The target is a bacterial toxin, or possibly one domain of it. An antibody Fv meets it at a site made of a helical surface and neighbouring strands and loops.

Target sequence: MYRLSVEASTDLDSILDYSFINFGANVMIKYYKSLEKCFDILDDNPDLGIEVEHIRPDYLCLQHRSHLIFYKKIKVGILIVRLLHANMDVSRHFN

Starting Fv: VH: QVQLVQSGAEVKKPGASVKVSCKAFGYTSTSYNIHWVRQAPGQGLEWVGWIFIGNGNTNYAQKFQGRVTMTRDTSISTAYMELSRLRSDDTAVYYCARGNDHTDVLDIWGQGTMVTVSS VL: DIQMTQSPSSVSASVGDRVTIACRASESVDDDLNWYQQRPGKAPQLLIYAADLLQSGVPSRFSGSGSGTDFTLTINSLQPEDFATYYCQQNWRYPWTFGGGTKLEIK

In silico complex, binder last:
């Protein structure tokens, strides 16, 4: 079972707001569904992402369409830690 | 007036490489994927892979892994596909197409580039 | 890989006719099924995405339906410009795959 961090939940809300404003409700709903499907796939197959040791030693990253999904393995499943647009400067969004 | 404009036709010998360009107009190219799709004469469509213009990340169909390289130059809004070790069965029209930001459906297509591989 | 099978491979029809084209996936693609039109000598153009959503600028005589493995493109009241080849395509799992095409010819 995957979980979202507080930061990832906020990221997701921003992505959906952007999607609704720019592409409308139908596209937003489809994109949300596609992200949830991607989270389930990662929960079942955590090693699909690549290691991003230069950010954090236990973080993995997968690109889904225009967004990067940052996550880590936890005791039961995965934790989604951030969802960032793939054209962002990643280093500025991690403490 | 969103459009994709590709480089001209190429004739190559087996074993050579070809590099096709795809220049974007009328939209912010760094927010989108560019997909490459080919069509052999009289045949259907075959997906080659994509590049995300903003960060240069790629995803190639397994069939082309090791022979295809996709790159981009964000300063001129241009994507490139290079196919190496060409064979006669690589003869095709090569299309670039924009993947929609969220759905990644191919909503804008280039005009195509004919690549002919012959001895 | 997900195989996409279109039927028929070709169809002859007259202006004003109603035509249906079928597309079957070898495994479920949910509603991640798109339809493209390719006129002779031209690049493909998007018609339908997400199984049943009409792309902007596409005439309402085109419609899509289906989910899972079985999909249909319908063209009501054919026009001269509709004589082309039609492809379905799934974007559910990589590699993305296209159907073999359906050529729509004037009778």
């Amino acid at each position: 079972m995957y979980r979202l961090s507080v930061e990832a939940s906020t990221d997701l809300d921003s992505i959906l707001d952007y999607s609704f404003i720019n592409f409308g409700a139908n596209v937003m709903i489809k994109y949300y569904k596609s992200l949830e499907k991607c989270f389930d796939i990662l929960d079942d197959n955590p090693d699909l992402g690549i290691e991003v040791e230069h950010i954090r030693p236990d973080y993995l990253c997968l690109q889904h369409r225009s967004h990067l999904i940052f996550y880590k393995k936890i005791k039961v499943g995965i934790l989604i830690v951030r969802l960032l647009h793939a054209n962002m400067d990643v280093s500025r969004h991690f403490n | 007036q969103v459009q994709l404009v590709q480089s001209g036709a190429e004739v190559k010998k087996p074993g050579a490489s070809v590099k096709v360009s795809c220049k974007a107009f009328g939209y912010t190219s760094t927010s989108y994927n560019i997909h490459w799709v080919r069509q052999a004469p009289g045949q259907g469509l075959e997906w080659v892979g994509w590049i995300f213009i903003g960060n240069g990340n790629t995803n190639y169909a397994q069939k082309f892994q090791g022979r295809v390289t996709m790159t981009r130059d964000t300063s001129i809004s241009t994507a490139y596909m290079e196919l190496s070790r060409l064979r006669s069965d690589d003869t095709a029209v090569y299309y670039c197409a924009r993947g929609n930001d969220h759905t990644d459906v191919l909503d804008i297509w280039g005009q195509g580039t004919m690549v002919t591989v012959s001895s | 890989d997900i195989q996409m099978t279109q039927s028929p491979s070709s169809v002859s029809a007259s202006v004003g006719d109603r035509v249906t084209i079928a597309c079957r996936a070898s495994e479920s693609v949910d509603d991640d099924l798109n339809w493209y039109q390719q006129r002779p000598g031209k690049a493909p153009q998007l018609l339908i995405y997400a199984a049943d959503l009409l792309q902007s600028g596409v005439p309402s005589r085109f419609s899509g339906s289906g989910s899972g493995t079985d999909f249909t493109l319908t063209i009501n009241s054919l026009q001269p410009e509709d004589f082309a080849t039609y492809y379905c395509q799934q974007n559910w799992r990589y590699p993305w795959t296209f159907g073999g095409g359906t050529k729509l010819e004037i009778k």

The helical part of the site includes target F23, V27, Y31 and the lysines K30, K33 and K37. The strands and loops contribute Q63, R65, S66 and H85 through N87. Binder residues are marked heavy or light, and numbering is sequential along each chain. None of these antibodies has been made or assayed, so every structure and outcome is a prediction.

## Light D32Y

What happens when tyrosine replaces an aspartate in CDR-L1? Light D32Y underperforms the starting design in silico. The aspartate forms a salt bridge with target K37, which tyrosine cannot make. That loss may matter, but the variant has no reliable modelled pose to confirm it. The start remains the working design.

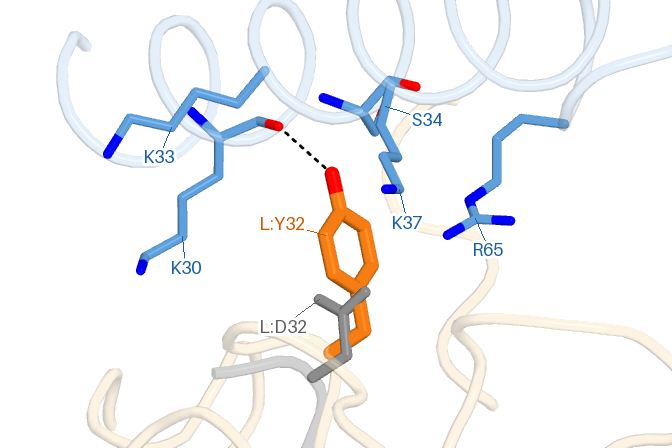
Light D32Y is shown with the old side chain in gray, the new one in orange, and target K30, K33, S34, K37 and R65 in blue. Dashes in these pictures mark polar contacts in a single prediction; the text counts only contacts that most of the models share.

## Heavy D101F

Does CDR-H3 prefer an aromatic ring beside target F23? In silico, heavy D101F underperforms and is set aside. The aspartate rests against F23 and hydrogen bonds to target S66 through both side chain and backbone. Phenylalanine cannot supply the side-chain bond, a plausible cost, although its placement is uncertain.

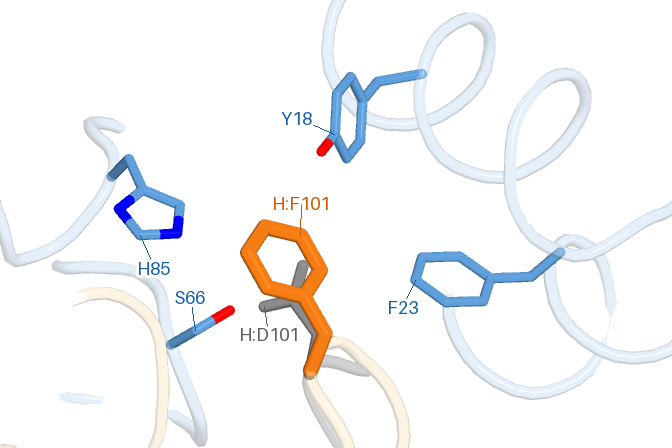
Heavy D101F appears with target Y18, F23, S66 and H85.

## Light W92N

How does a small amide compare with tryptophan in CDR-L3? Light W92N performs about level with the working design in silico and is not kept. Packing against target K37 gives way to a hydrogen bond with it, while the backbones of light A50 and N91 gain bonds to target K30 and R65, respectively. The gains and losses appear to cancel.

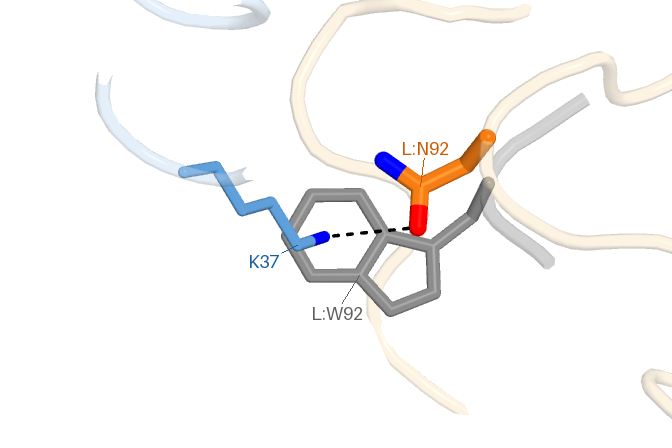
Light W92N is drawn beside target K37.

## Heavy T103L

What does leucine do in place of threonine in CDR-H3? Heavy T103L outperforms the working design in silico and is carried forward. Threonine packs only against target V27, whereas leucine also reaches K30 and Y31 and keeps the backbone hydrogen bond to R65. The larger nonpolar side chain probably covers this helical patch more fully. Elsewhere, light N91 gains a backbone bond to target R65, and heavy D101 loses its backbone bond to target S66.

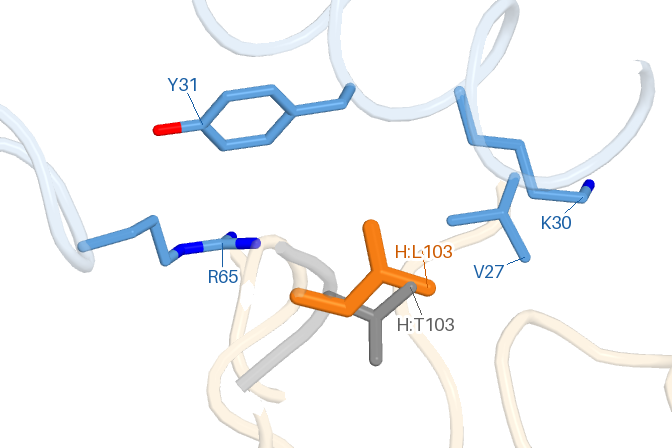
Heavy T103L is shown with target V27, K30, Y31 and R65.

## Heavy N33D

Is a negative charge in CDR-H1 useful near target R65? Heavy N33D underperforms by a wide margin in silico and is dropped. The asparagine only grazes target Q63 and R65, and the variant cannot be placed with confidence. These sparse contacts do not explain so large an effect.

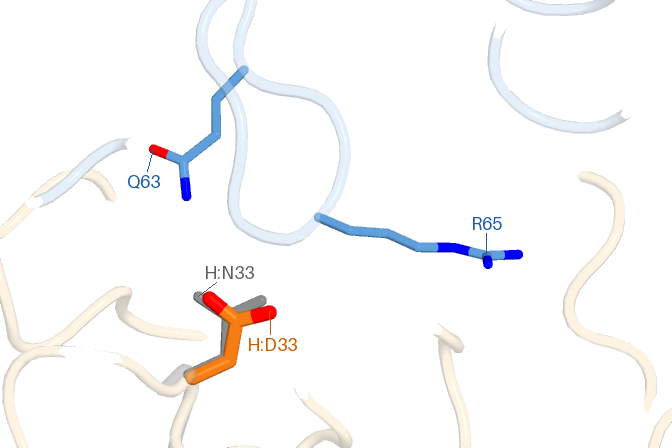
Heavy N33D appears alongside target Q63 and R65.

## Light D32Y with heavy L103

How does the CDR-L1 tyrosine fare with heavy L103 present? Here light D32Y outperforms in silico and joins the working design. The aspartate, now paired with target R65, gives way to a ring that lies against target K30, S34 and R65 and hydrogen bonds to S34 and the K30 backbone. Heavy D101 and H102 gain bonds to target H85 and S66, respectively, while light L53 loses its packing.

Only heavy T103L separates this variant from the earlier tyrosine one. Heavy L103 and light Y32 both touch target K30, so the leucine may help seat the ring.

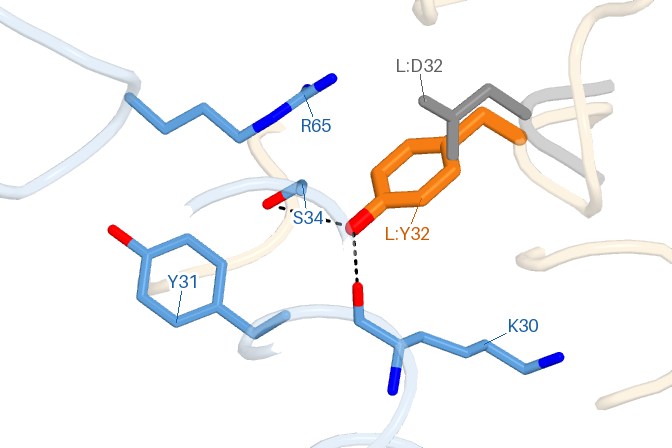
Light D32Y is drawn with target K30, Y31, S34 and R65.

## Light W96Y

What follows from exchanging one aromatic residue for another in CDR-L3? Light W96Y underperforms in silico, so tryptophan stays. Tyrosine forms a hydrogen bond with target R65, which tryptophan hardly reaches. The contacts leave the decline unexplained, though the larger ring may support the antibody's own structure.

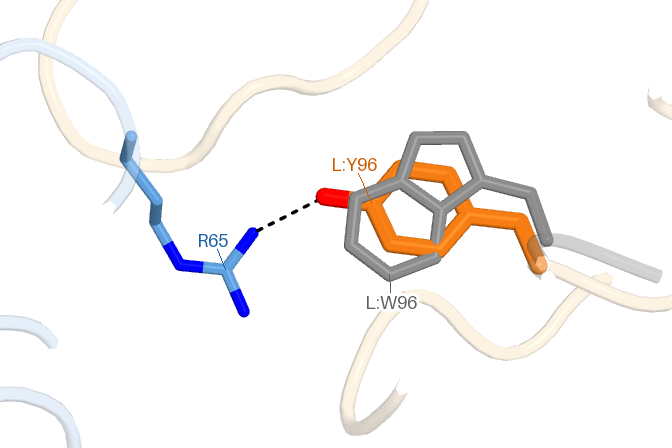
Light W96Y is shown next to target R65.

## Light W92D

Does an acid suit the CDR-L3 position facing target K37? Light W92D outperforms the working design by a large margin in silico and is adopted. Tryptophan's packing against target S34 and K37 is replaced by a salt bridge to K37. Since the similarly sized asparagine makes little difference, albeit in an earlier background, charge is the likely reason.

Among other shifts, light D30 moves its salt bridge from target K33 to K37, light Y32 loses a bond to target S34, and heavy H102 trades contact with target Y18 for H67.

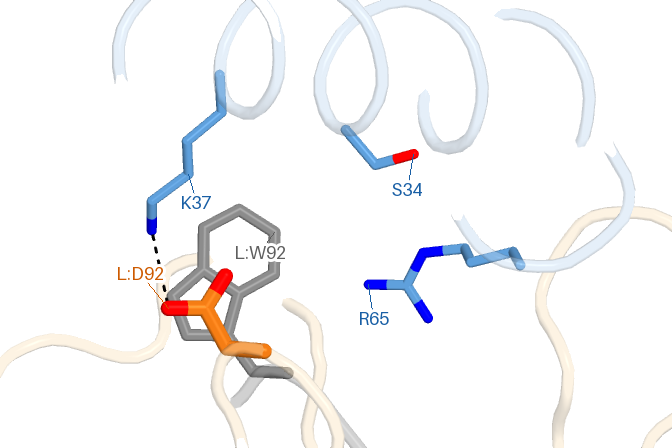
Light W92D appears with target S34, K37 and R65.

## Light L53Q

Can a polar side chain stand in for leucine in CDR-L2? With light L53Q, the design underperforms in silico, and leucine is retained. In the current working design it lies against target N26 and K30, while glutamine touches only N26. Leucine is probably a better partner for the lysine's hydrocarbon stem.

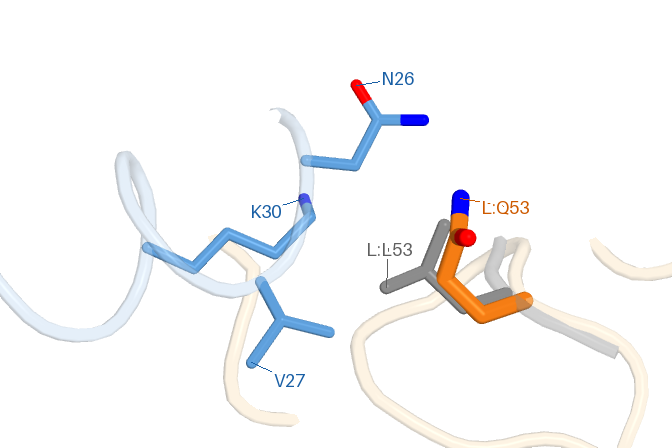
Light L53Q is drawn with target N26, V27 and K30.

## Heavy L103G

What if this CDR-H3 position has no side chain? Heavy L103G underperforms severely in silico and is discarded. Leucine's packing with target V27, K30 and Y31 is removed, and no dependable pose emerges. Together with the threonine comparison, this suggests that nonpolar bulk matters here, although glycine may also loosen the loop.

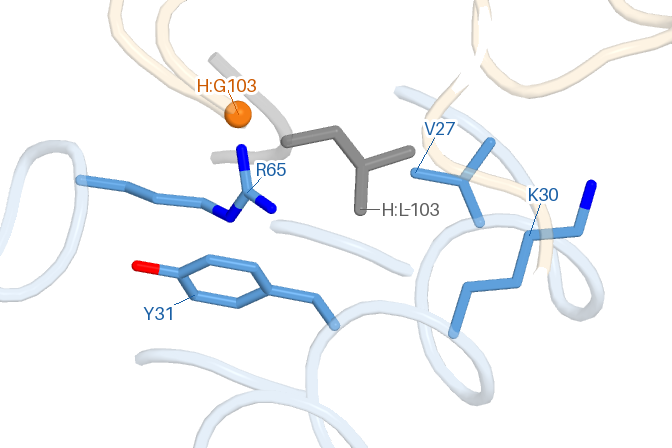
Heavy L103G is shown with target V27, K30, Y31 and R65.

## Heavy D101S

Can serine do the job of this CDR-H3 aspartate? In silico, heavy D101S greatly underperforms the working design, which keeps its aspartate. Serine still touches target F23 but loses the hydrogen bonds to S66 and H85. The backbone bond from heavy H102 to target S66 and the salt bridge from light D52 to target K30 also disappear. The carboxylate seems to organize a polar network that neither serine nor phenylalanine sustains.

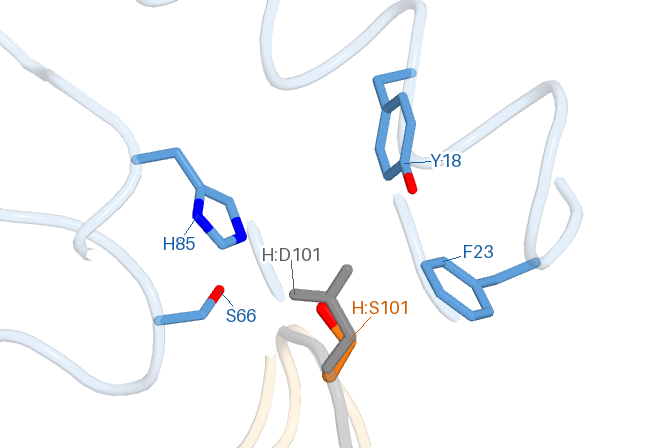
Heavy D101S appears alongside target Y18, F23, S66 and H85.

## Heavy N55I

How does CDR-H2 respond to a branched nonpolar residue? Heavy N55I underperforms in silico and goes no further. Asparagine hydrogen bonds to target Q63 and the A86 backbone, whereas isoleucine makes no lasting contact with the target. Heavy N33 picks up a bond to target Q63, apparently too little to compensate.

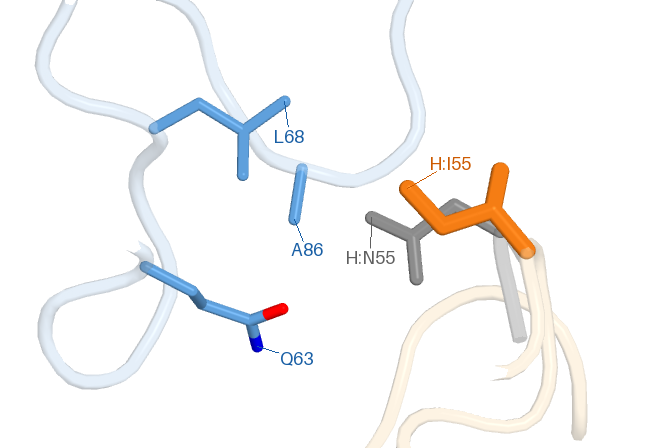
Heavy N55I is drawn with target Q63, L68 and A86.

## Light Y32D

With light D92 in place, what does restoring the CDR-L1 aspartate do? The reversal, light Y32D, underperforms in silico, so tyrosine remains. Aspartate regains a salt bridge with target R65 but gives up packing against target K30 and S34 and hydrogen bonds to their backbones. With heavy L103 present, that fit to the helix seems worth more than the charge pair.

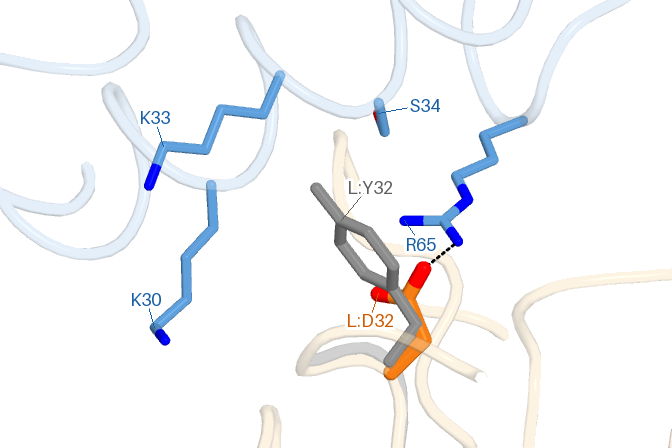
Light Y32D is shown with target K30, K33, S34 and R65.

## Heavy H102Q

Does it matter whether histidine or glutamine sits here in CDR-H3? Heavy H102Q roughly matches the working design in silico, and histidine is kept. Glutamine preserves the hydrogen bonds to target S19 and S66 and the packing with F23 and Y31, while exchanging packing against S19 and H67 for V27. The shared contacts probably account for the tolerance.

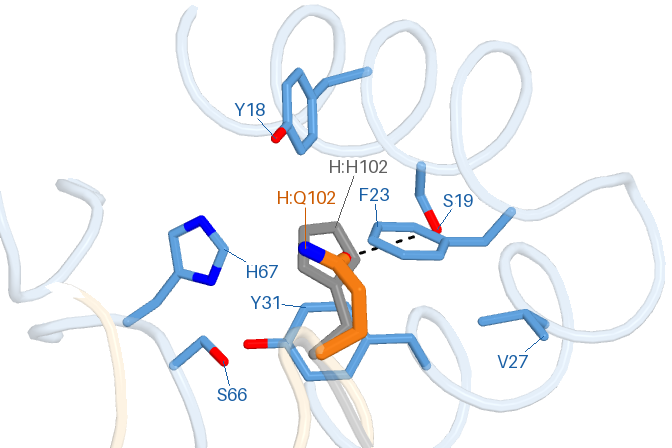
Heavy H102Q appears with target Y18, S19, F23, V27, Y31, S66 and H67.

## Light D30Q

What is the effect of a neutral amide at this acidic CDR-L1 position? Light D30Q underperforms in silico, and the mutation is left out. Aspartate forms a salt bridge with target K37, which glutamine merely brushes. The lost charge is a likely cause, though heavy H102 also loses its hydrogen bond to target S19.

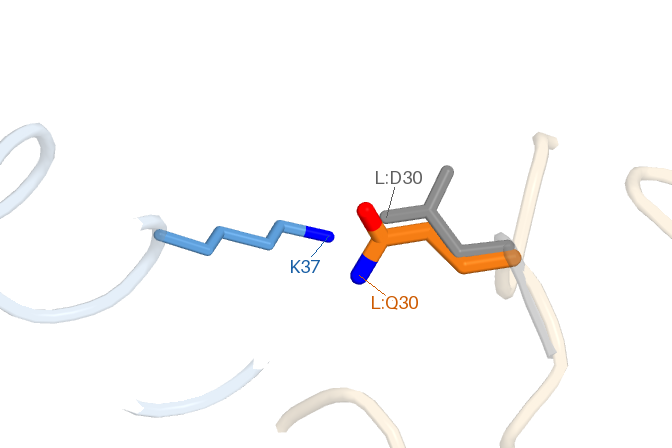
Light D30Q is drawn beside target K37.

## What this target wants

The best design overall carries heavy T103L + light D32Y + light W92D. It far outperforms the start in silico, and its interface is predicted with confidence.

Its sequence: VH: QVQLVQSGAEVKKPGASVKVSCKAFGYTSTSYNIHWVRQAPGQGLEWVGWIFIGNGNTNYAQKFQGRVTMTRDTSISTAYMELSRLRSDDTAVYYCARGNDHLDVLDIWGQGTMVTVSS VL: DIQMTQSPSSVSASVGDRVTIACRASESVDDYLNWYQQRPGKAPQLLIYAADLLQSGVPSRFSGSGSGTDFTLTINSLQPEDFATYYCQQNDRYPWTFGGGTKLEIK

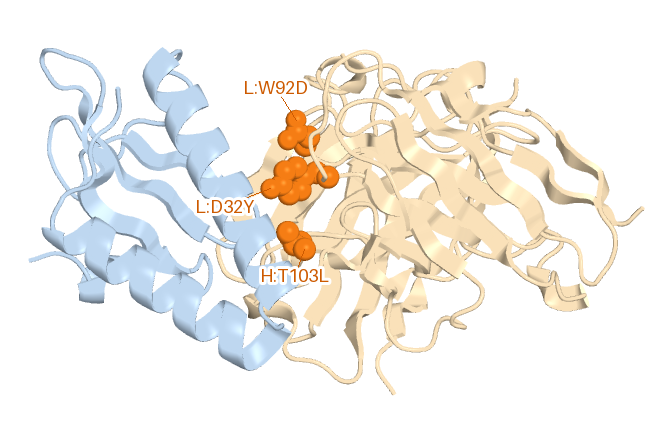
The whole final complex is shown with the target in pale blue, the binder in pale orange, and the side chains that differ from the start as orange spheres.

The predictions favor a nonpolar side chain such as leucine at heavy 103, covering target V27, K30 and Y31. With that leucine present, they favor tyrosine at light 32 against target K30 and S34. Acids suit the surrounding lysines: light D30 and D92 pair with target K37, and light D31 and D52 with target K30.

At the strands and loops, predicted binding rests on hydrogen bonds from heavy D101 to target S66 and H85, and from heavy N55 to target Q63 and A86. Heavy 102 accepts either histidine or glutamine.

The predictions argue against replacing heavy D101 or N55 with nonpolar residues, shrinking heavy D101 or L103, and putting glutamine at light 30 or 53. They also disfavor aspartate at heavy 33 and tyrosine at light 96, even though both look like reasonable partners for target R65.